# Side-chain replacements in a minibinder against a mycobacterial tautomerase family protein

The surface covered by this 77-residue minibinder comprised an exposed β-strand and the neighbouring helices of a tautomerase family protein from Mycobacterium. The binder laid its first strand alongside the target's strand and rested its helix on the largely nonpolar patch next to it.

Target sequence: MDGRGPGAPRFRVDLTVFDGALSRDRKEQLAADVHTAICAAAGIEPQGPMAFHVWTFIHEIPEGNWAGGGNVIYYQQVKGLVAED

Starting binder sequence: SSILILLKLWASTEDKEYKAEAYAYVSDGGTVPRYEPEPEEDDDDDDELLALARDIFLRLIDLAESYGFHFVEPVED

Backbone model:
């Protein structure tokens, strides 16, 4: 289905994490991996004319700015932090 | 323990769209995450966009887990 022009699917991915959960290098790699995964599944050339049908957003939320169930969630409550660079 | 993440996928053509989202749980905060695999599995079996969105969403879940984010099954009461 790659490169078929009008009517070709579009994809947007939004990843929201706490600020500091991912280093700059890991964010770059994650964005590249997401793009690759979507393109492989959709038959899109990753750097071809339909590549801009795929957009990835990484949203980093400062500590104190993310609440769930009515309670602000703090970084120290999340004990499984992935490696930091 | 898990790192909190919210993953959303939006897939669309000119005629239709599907959304999916999942989030990981804050293990000591009492919050129960809802993993909601959209698109729904009761839609038309020959819907190419739906099948594609499902495939992508599962790949993204696996990818995020390889980065240390852990999604849990929804707990319904």
């Amino acid at each position: 289905m790659d490169g078929r022009g009008p009517g070709a699917p579009r994809f947007r991915v939004d990843l929201t994490v706490f600020d500091g959960a991912l280093s700059r290098d890991r964010k770059e790699q994650l964005a590249a991996d997401v793009h690759t995964a979507i393109c492989a599944a959709a038959g899109i050339e990753p750097q071809g004319p339909m590549a801009f049908h795929v957009w990835t957003f990484i949203h980093e939320i400062p500590e104190g700015n993310w609440a769930g169930g009515g309670n602000v969630i703090y970084y120290q409550q999340v004990k499984g932090l992935v490696a930091e660079d | 323990s898990s790192i909190l993440i919210l993953l959303k996928l939006w897939a669309s053509t000119e005629d239709k769209e599907y959304k999916a989202e999942a989030y990981a749980y804050v293990s000591d905060g009492g919050t129960v995450p809802r993993y909601e695999p959209e698109p729904e599995e009761d839609d038309d079996d020959d819907d190419e966009l739906l099948a594609l969105a499902r495939d992508i969403f599962l790949r993204l879940i696996d990818l995020a887990e390889s980065y240390g984010f852990h999604f849990v099954e929804p707990v319904e009461d």

All structures, and the direction of every change in binding, came from computation and were not checked by measurement. Each mutant was built from and compared with the reference, the best design up to that point, which was initially the starting binder. All replacements were in the binder.

## I3M, L63N and F69M

Loop residue I3 grazed target A21 and V78, L63 in the helix packed on target L30, D33 and V34, and loop residue F69 lay against target V17 and L22. Our model suggested that replacing all three severely hindered recognition of the target. M3 settled on target V17, A21 and L22, but N63 and M69 kept only marginal contacts. Lost packing at those two positions probably outweighed the gain.

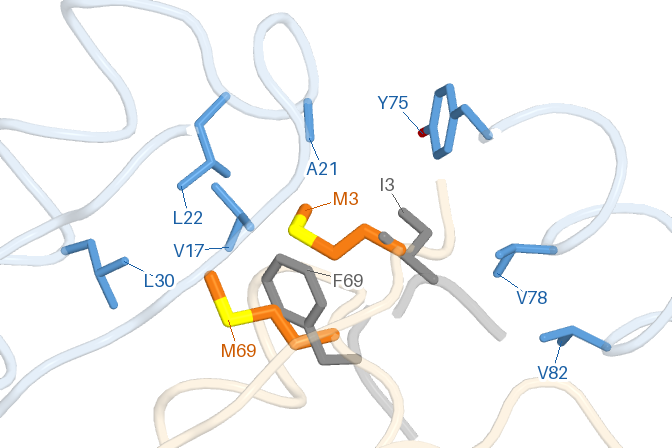
I3M and F69M near target V17, A21, L22 and L30, with old side chains in gray, new ones in orange and target residues in blue. In every panel, a dashed line is a polar contact in that particular model; only those that persist from model to model count as bonds in the text.

## I3L, L60N and L63F

This mutant changed the lightly engaged I3 and two helix leucines: L60, which sat on target V13 and V34, and L63, beside target L30, D33 and V34. This form of the binder was predicted to grip the target far less tightly. No reliable binding arrangement emerged. A polar amide between valines or a bulky ring at 63 could each have been responsible.

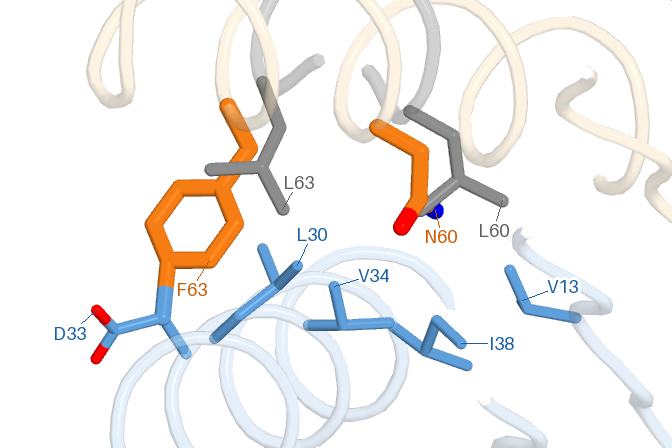
L63F and L60N with target V13, L30, D33, V34 and I38.

## L4I, E48P and L60K

Loop residue L4 touched target F18, W66 and I73, E48 in the helix had no lasting contact, and L60 covered target V13 and V34. For this variant, the computed strength of binding shrank sharply. The binder could not be placed with confidence. Burying lysine against the valines was a plausible cause, although proline might also have disturbed the helix.

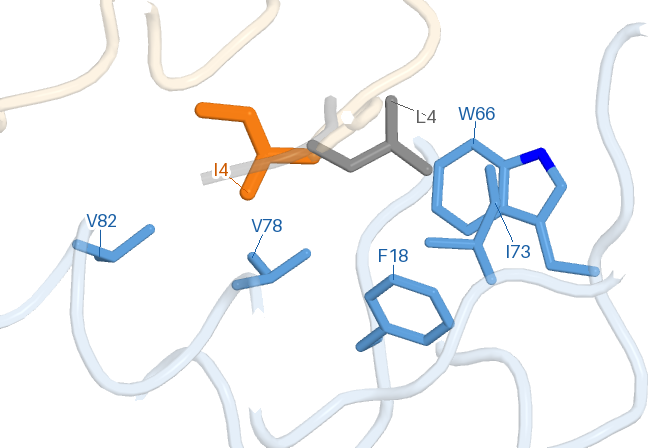
L4I with target F18, W66, I73, V78 and V82.

## S12T

S12, in the binder's strand, made a backbone hydrogen bond with target R10. Our model suggested that S12T did not appreciably affect recognition, and the reference was retained. T12 made the same bond, which presumably had little dependence on the extra methyl group.

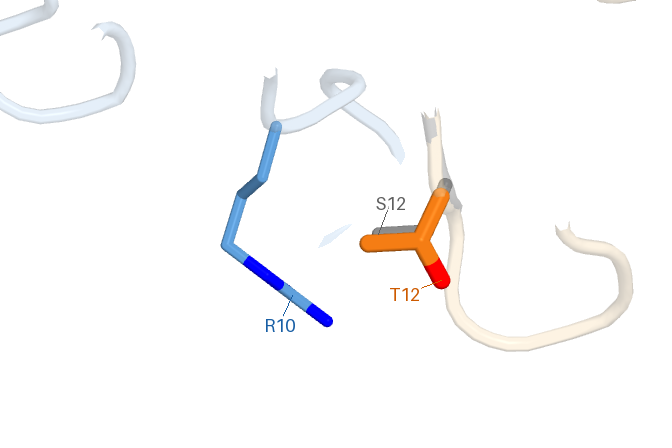
S12T beside target R10.

## K8R

K8 paired with target D14 through the strand backbone. The K8R form was expected to grip the target about as tightly as the reference and was not carried forward. Arginine preserved both the pairing and the positive charge, so little had changed chemically.

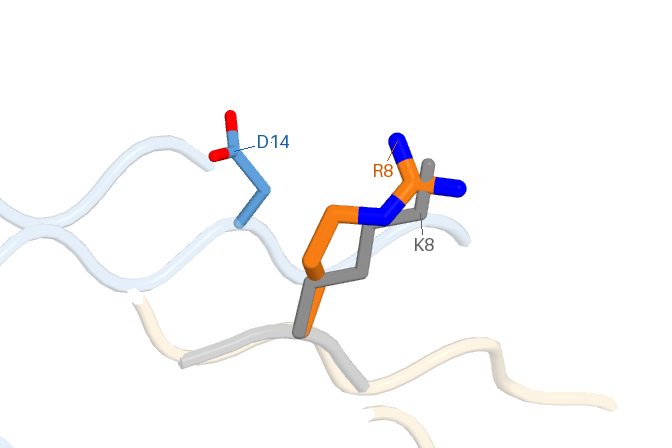
K8R beside target D14.

## L7K

L7, also in the strand, packed against target L15. For the L7K variant, predicted binding strength fell steeply. The model found no convincing placement for the binder. Since this was a lone replacement, it suggested that the leucine-to-leucine contact could not accommodate a charged group.

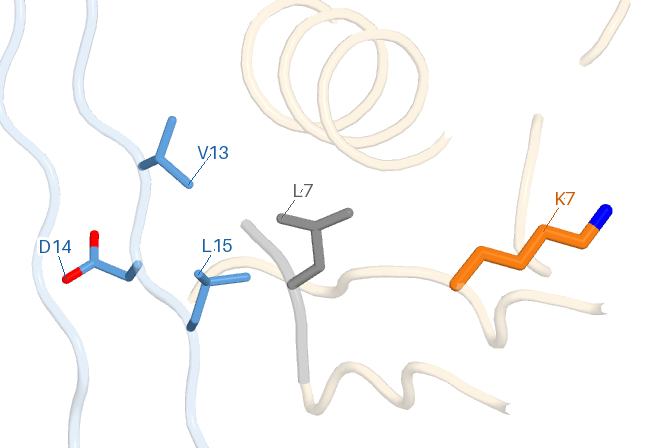
L7K, with the variant overlaid on the earlier design's pose, beside target V13, D14 and L15.

## W10L, I56M and L60K

W10 shared a backbone hydrogen bond with target R12 and also leaned on that residue. In the helix, I56 contacted target F11, I38 and A41, and L60 contacted target V13 and V34. Our model suggested that the combination greatly hindered recognition. The complex had no dependable geometry. As with the earlier polar replacements of L60, suspicion fell on that position, but it was never changed alone.

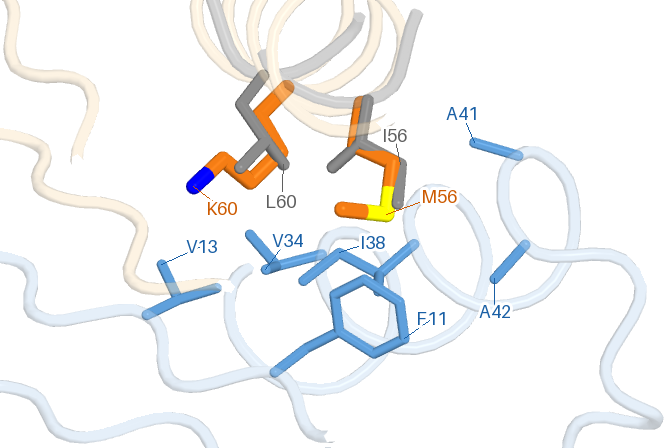
I56M and L60K with target F11, V13, V34, I38, A41 and A42.

## Y67W

Y67, in the binder's helix, packed on target R26, Q29 and L30 and hydrogen-bonded to target D33 and the backbone of Q29 and L30. The Y67W form was predicted to grip the target less tightly. Tryptophan kept the packing and the D33 bond but lost the backbone bonds, while binder L63 came away from target L30. The larger ring, lacking a hydroxyl, apparently fitted this helix less well.

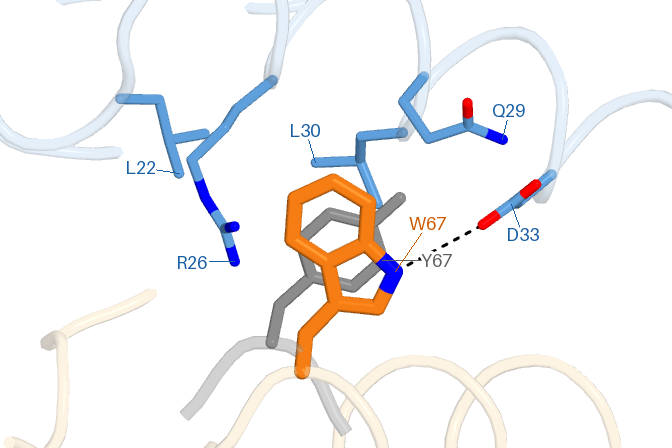
Y67W with target L22, R26, Q29, L30 and D33.

## S1K, L4I and L52S

The terminal S1 touched target K79, L4 lay on target F18, W66 and I73, and L52 in the helix packed on target F11, A41 and A42. For this mutant, the modelled strength of binding declined. K1 had no steady partner, I4 retained only target W66, and S52 just brushed target A41. Each position gave up packing, so the cost may have been shared.

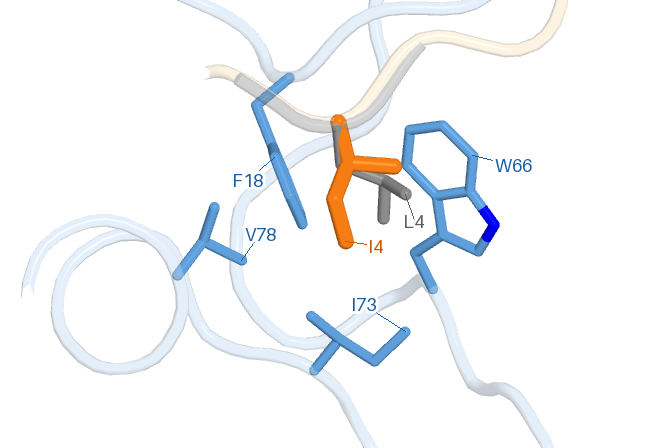
L4I with target F18, W66, I73 and V78.

## L9Y, L63A and F69L

L9 in the strand skimmed target R12 and V13, L63 met target L30, D33 and V34, and F69 covered target V17 and L22. Our model suggested that these replacements strongly impaired recognition. No trustworthy complex resulted. Shrinking the side chains at 63 and 69 could have left gaps, while tyrosine might have crowded the strand.

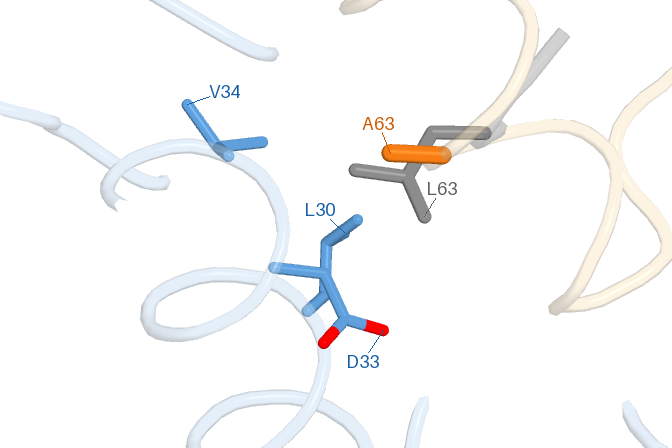
L63A with target L30, D33 and V34.

## L7H

This mutant returned to L7 and its contact with target L15. The L7H form was computed to grip the target much less tightly. Histidine still packed on L15, so the contacts alone did not explain the drop. Together with L7K, the result implied a need for a nonpolar side chain here, with mere proximity being insufficient.

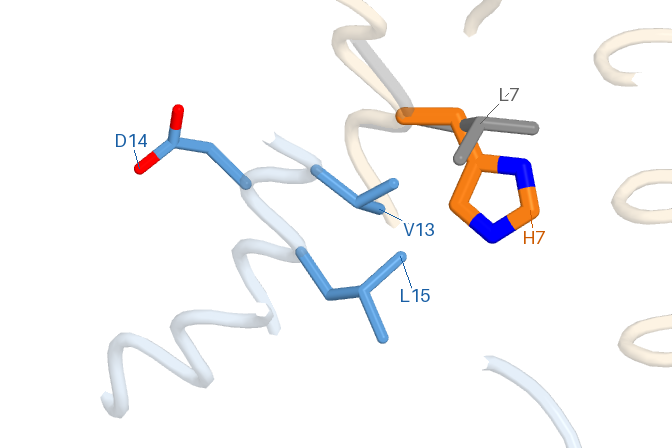
L7H beside target V13, D14 and L15.

## L52I, R59I and G68Y

L52 packed on target F11, A41 and A42, R59 in the same helix rested on target A41, and loop residue G68 had no regular partner. For this variant, the expected strength of binding shrank. I52 no longer reached target F11, I59 only grazed target A37, and Y68 grazed target V82. Binder L63 also lost target L30. The β-branched isoleucines may have lacked the reach of the residues they replaced.

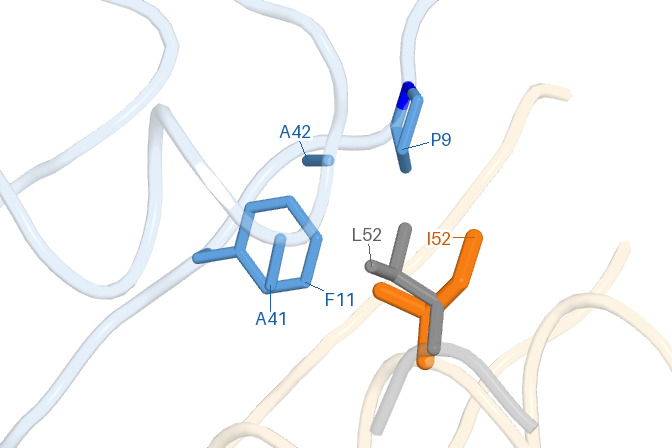
L52I with target P9, F11, A41 and A42.

## W10T

W10 packed on target R12 and paired with its backbone. Our model suggested that W10T enhanced recognition of the target, and this mutant became the reference. T10 kept the hydrogen bond and gave up the packing, so no added contact at this position accounted for the gain. Threonine's preference for β-strands may have steadied the pairing.

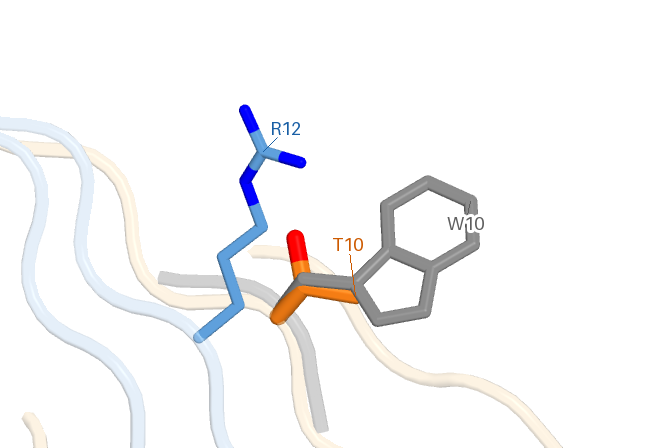
W10T beside target R12.

## K8E

In the new reference, K8 still bonded to the backbone of target D14. The K8E form was predicted to grip the target about as tightly, and lysine was kept. E8 maintained the bond despite bringing a like charge close to D14, and binder I3 gained packing on target A21. With lysine, arginine and glutamate all tolerated, this position seemed to act mainly through its backbone.

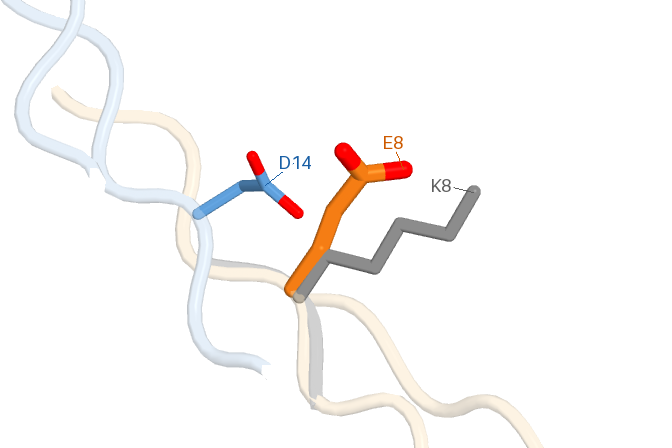
K8E beside target D14.

## L6E, T13D and E73R

L6 in the strand paired with the backbone of target T16, loop residue T13 packed on target P9, and the binder's E73, in a loop, had no stable contact. For this variant, the predicted strength of binding grew, and it became the reference with all three replacements added to W10T. E6 kept the backbone bond, D13 lightly touched target G7 and P9, and R73 remained unengaged.

The binder also shifted on the target. Its L4 now packed on target L15, and its I5 gained packing and a backbone hydrogen bond with target T16. This closer strand pairing could explain the improvement, but no single replacement could be credited.

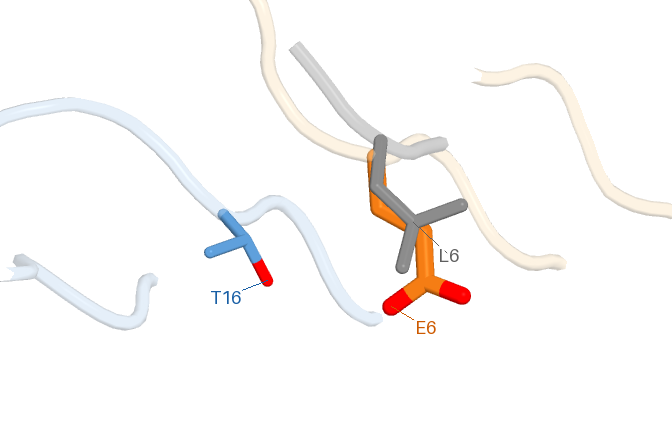
L6E beside target T16.

## V72D

Loop residue V72 made glancing contact with target V82. Our model suggested that V72D left recognition essentially unaffected, and the reference stood. D72 had no persistent contact, which suggested that the valine's had been worth little.

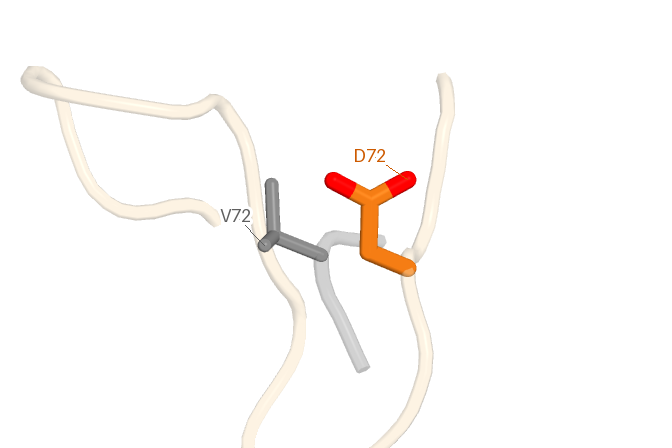
V72D, with the old binder overlaid on the new pose and no target residue near enough to draw.

## L4W, R59A and L63N

L4 now lay on target L15, while R59 touched target A41 and L63 packed on target L30, D33 and V34. This form was predicted to grip the target less tightly. W4 spread over target L15, V17 and L30, but A59 only skimmed target A37 and N63 only skimmed target D33. As with the earlier L63N mutant, extra packing near the N-terminus apparently failed to offset losses elsewhere.

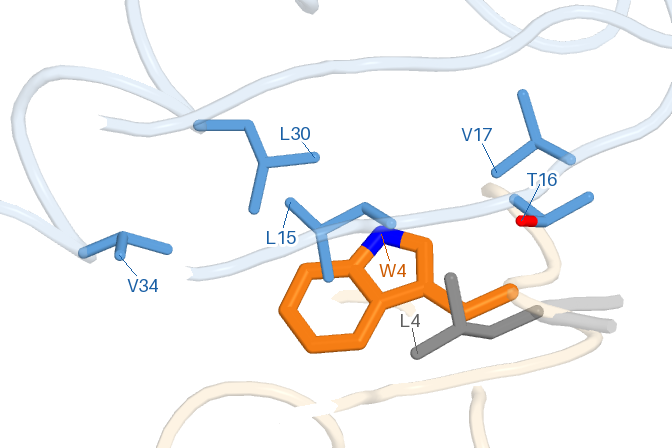
L4W with target L15, T16, V17, L30 and V34.

## I3T, L52P and R59F

In this reference I3 packed on target V78 and V82, L52 on target F11, A41 and A42, and R59 on target A41. For this variant, computed binding strength dropped greatly. T3 held only target V78, P52 made no steady contact, and F59 just reached target A37. Binder L9 also lost target F11. Proline may have distorted the helix as well as removing the leucine's packing, though its effect was not isolated.

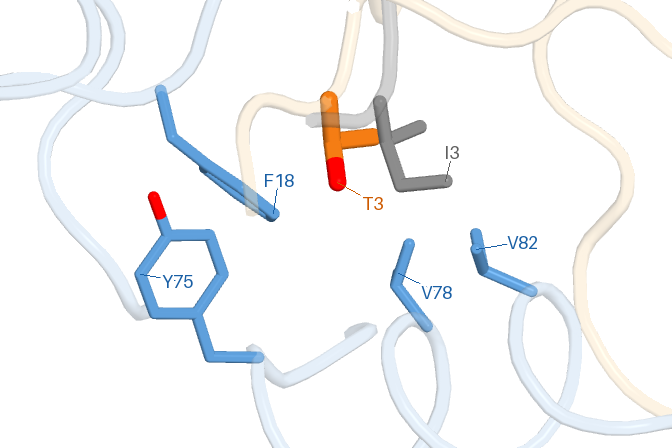
I3T with target F18, Y75, V78 and V82.

## E6Q, D28E and L49K

E6 paired with the backbone of target T16, loop residue D28 had no steady partner, and L49 in the helix brushed target P9. Our model suggested that this set severely hindered recognition. Q6 kept the bond and packed on target W66, while E28 and K49 had no lasting contacts. Binder L4 moved from target L15 back to target F18, W66 and I73, I5 lost its bond to target T16, and I3 lost target V78. Undoing the closer pairing probably contributed, although the trigger could not be assigned to one replacement.

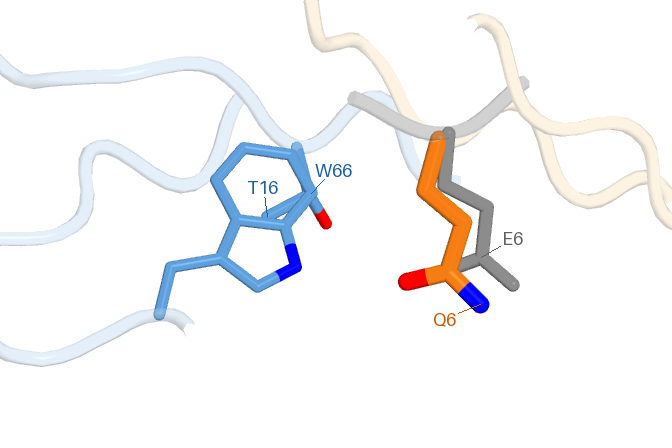
E6Q with target T16 and W66.

## The design with L6E, W10T, T13D and E73R

The best design carried these four replacements and was predicted to bind better than the starting binder, with a confidently modelled interface.

Final binder sequence: SSILIELKLTASDEDKEYKAEAYAYVSDGGTVPRYEPEPEEDDDDDDELLALARDIFLRLIDLAESYGFHFVRPVED

Alongside the strand and helix contacts, binder E14 formed a salt bridge with target R4, and binder A24, V26 and H70 packed on target W66, L81 and V82, respectively.

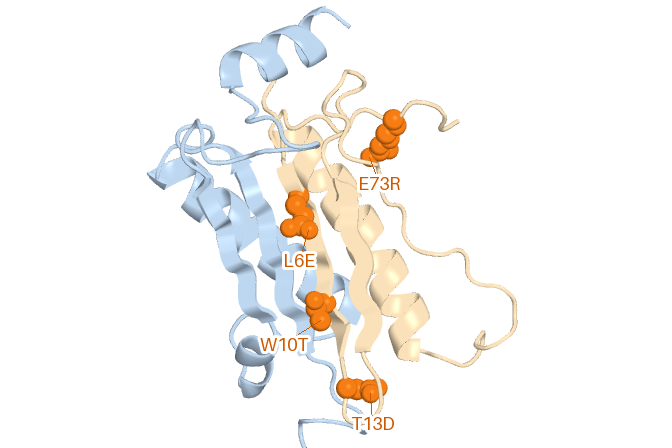
The whole final complex, with the target in pale blue, the binder in pale orange and side chains that differ from the start as orange spheres.

## What the predictions favored at this surface

The predictions favored a binder strand paired through positions 5, 6, 8, 10 and 12 with the backbone of target T16, D14, R12 and R10. Position 8 accepted either charge, position 12 took serine or threonine, and position 10 did better with threonine than tryptophan. Glutamate at 6 accompanied the better pose but was never tested alone. The clearest side-chain requirement was leucine at 7 against target L15, where lysine and histidine were both very costly.

Along the helix, the predictions favored aliphatic L52, I56, L60 and L63 over target F11, V13, L30, V34, I38 and A41, with the long R59 reaching target A41 and the aromatic F69 covering target V17 and L22. That evidence came from combined replacements, so it supported the patch as a whole more firmly than any one residue. Tyrosine at 67, with its hydrogen bonds to the target helix, was preferred to tryptophan in a direct comparison. The changes to avoid were polar or charged groups in the nonpolar patch, shortened side chains there, proline in the helix, and trading helix packing for extra contacts near the N-terminus.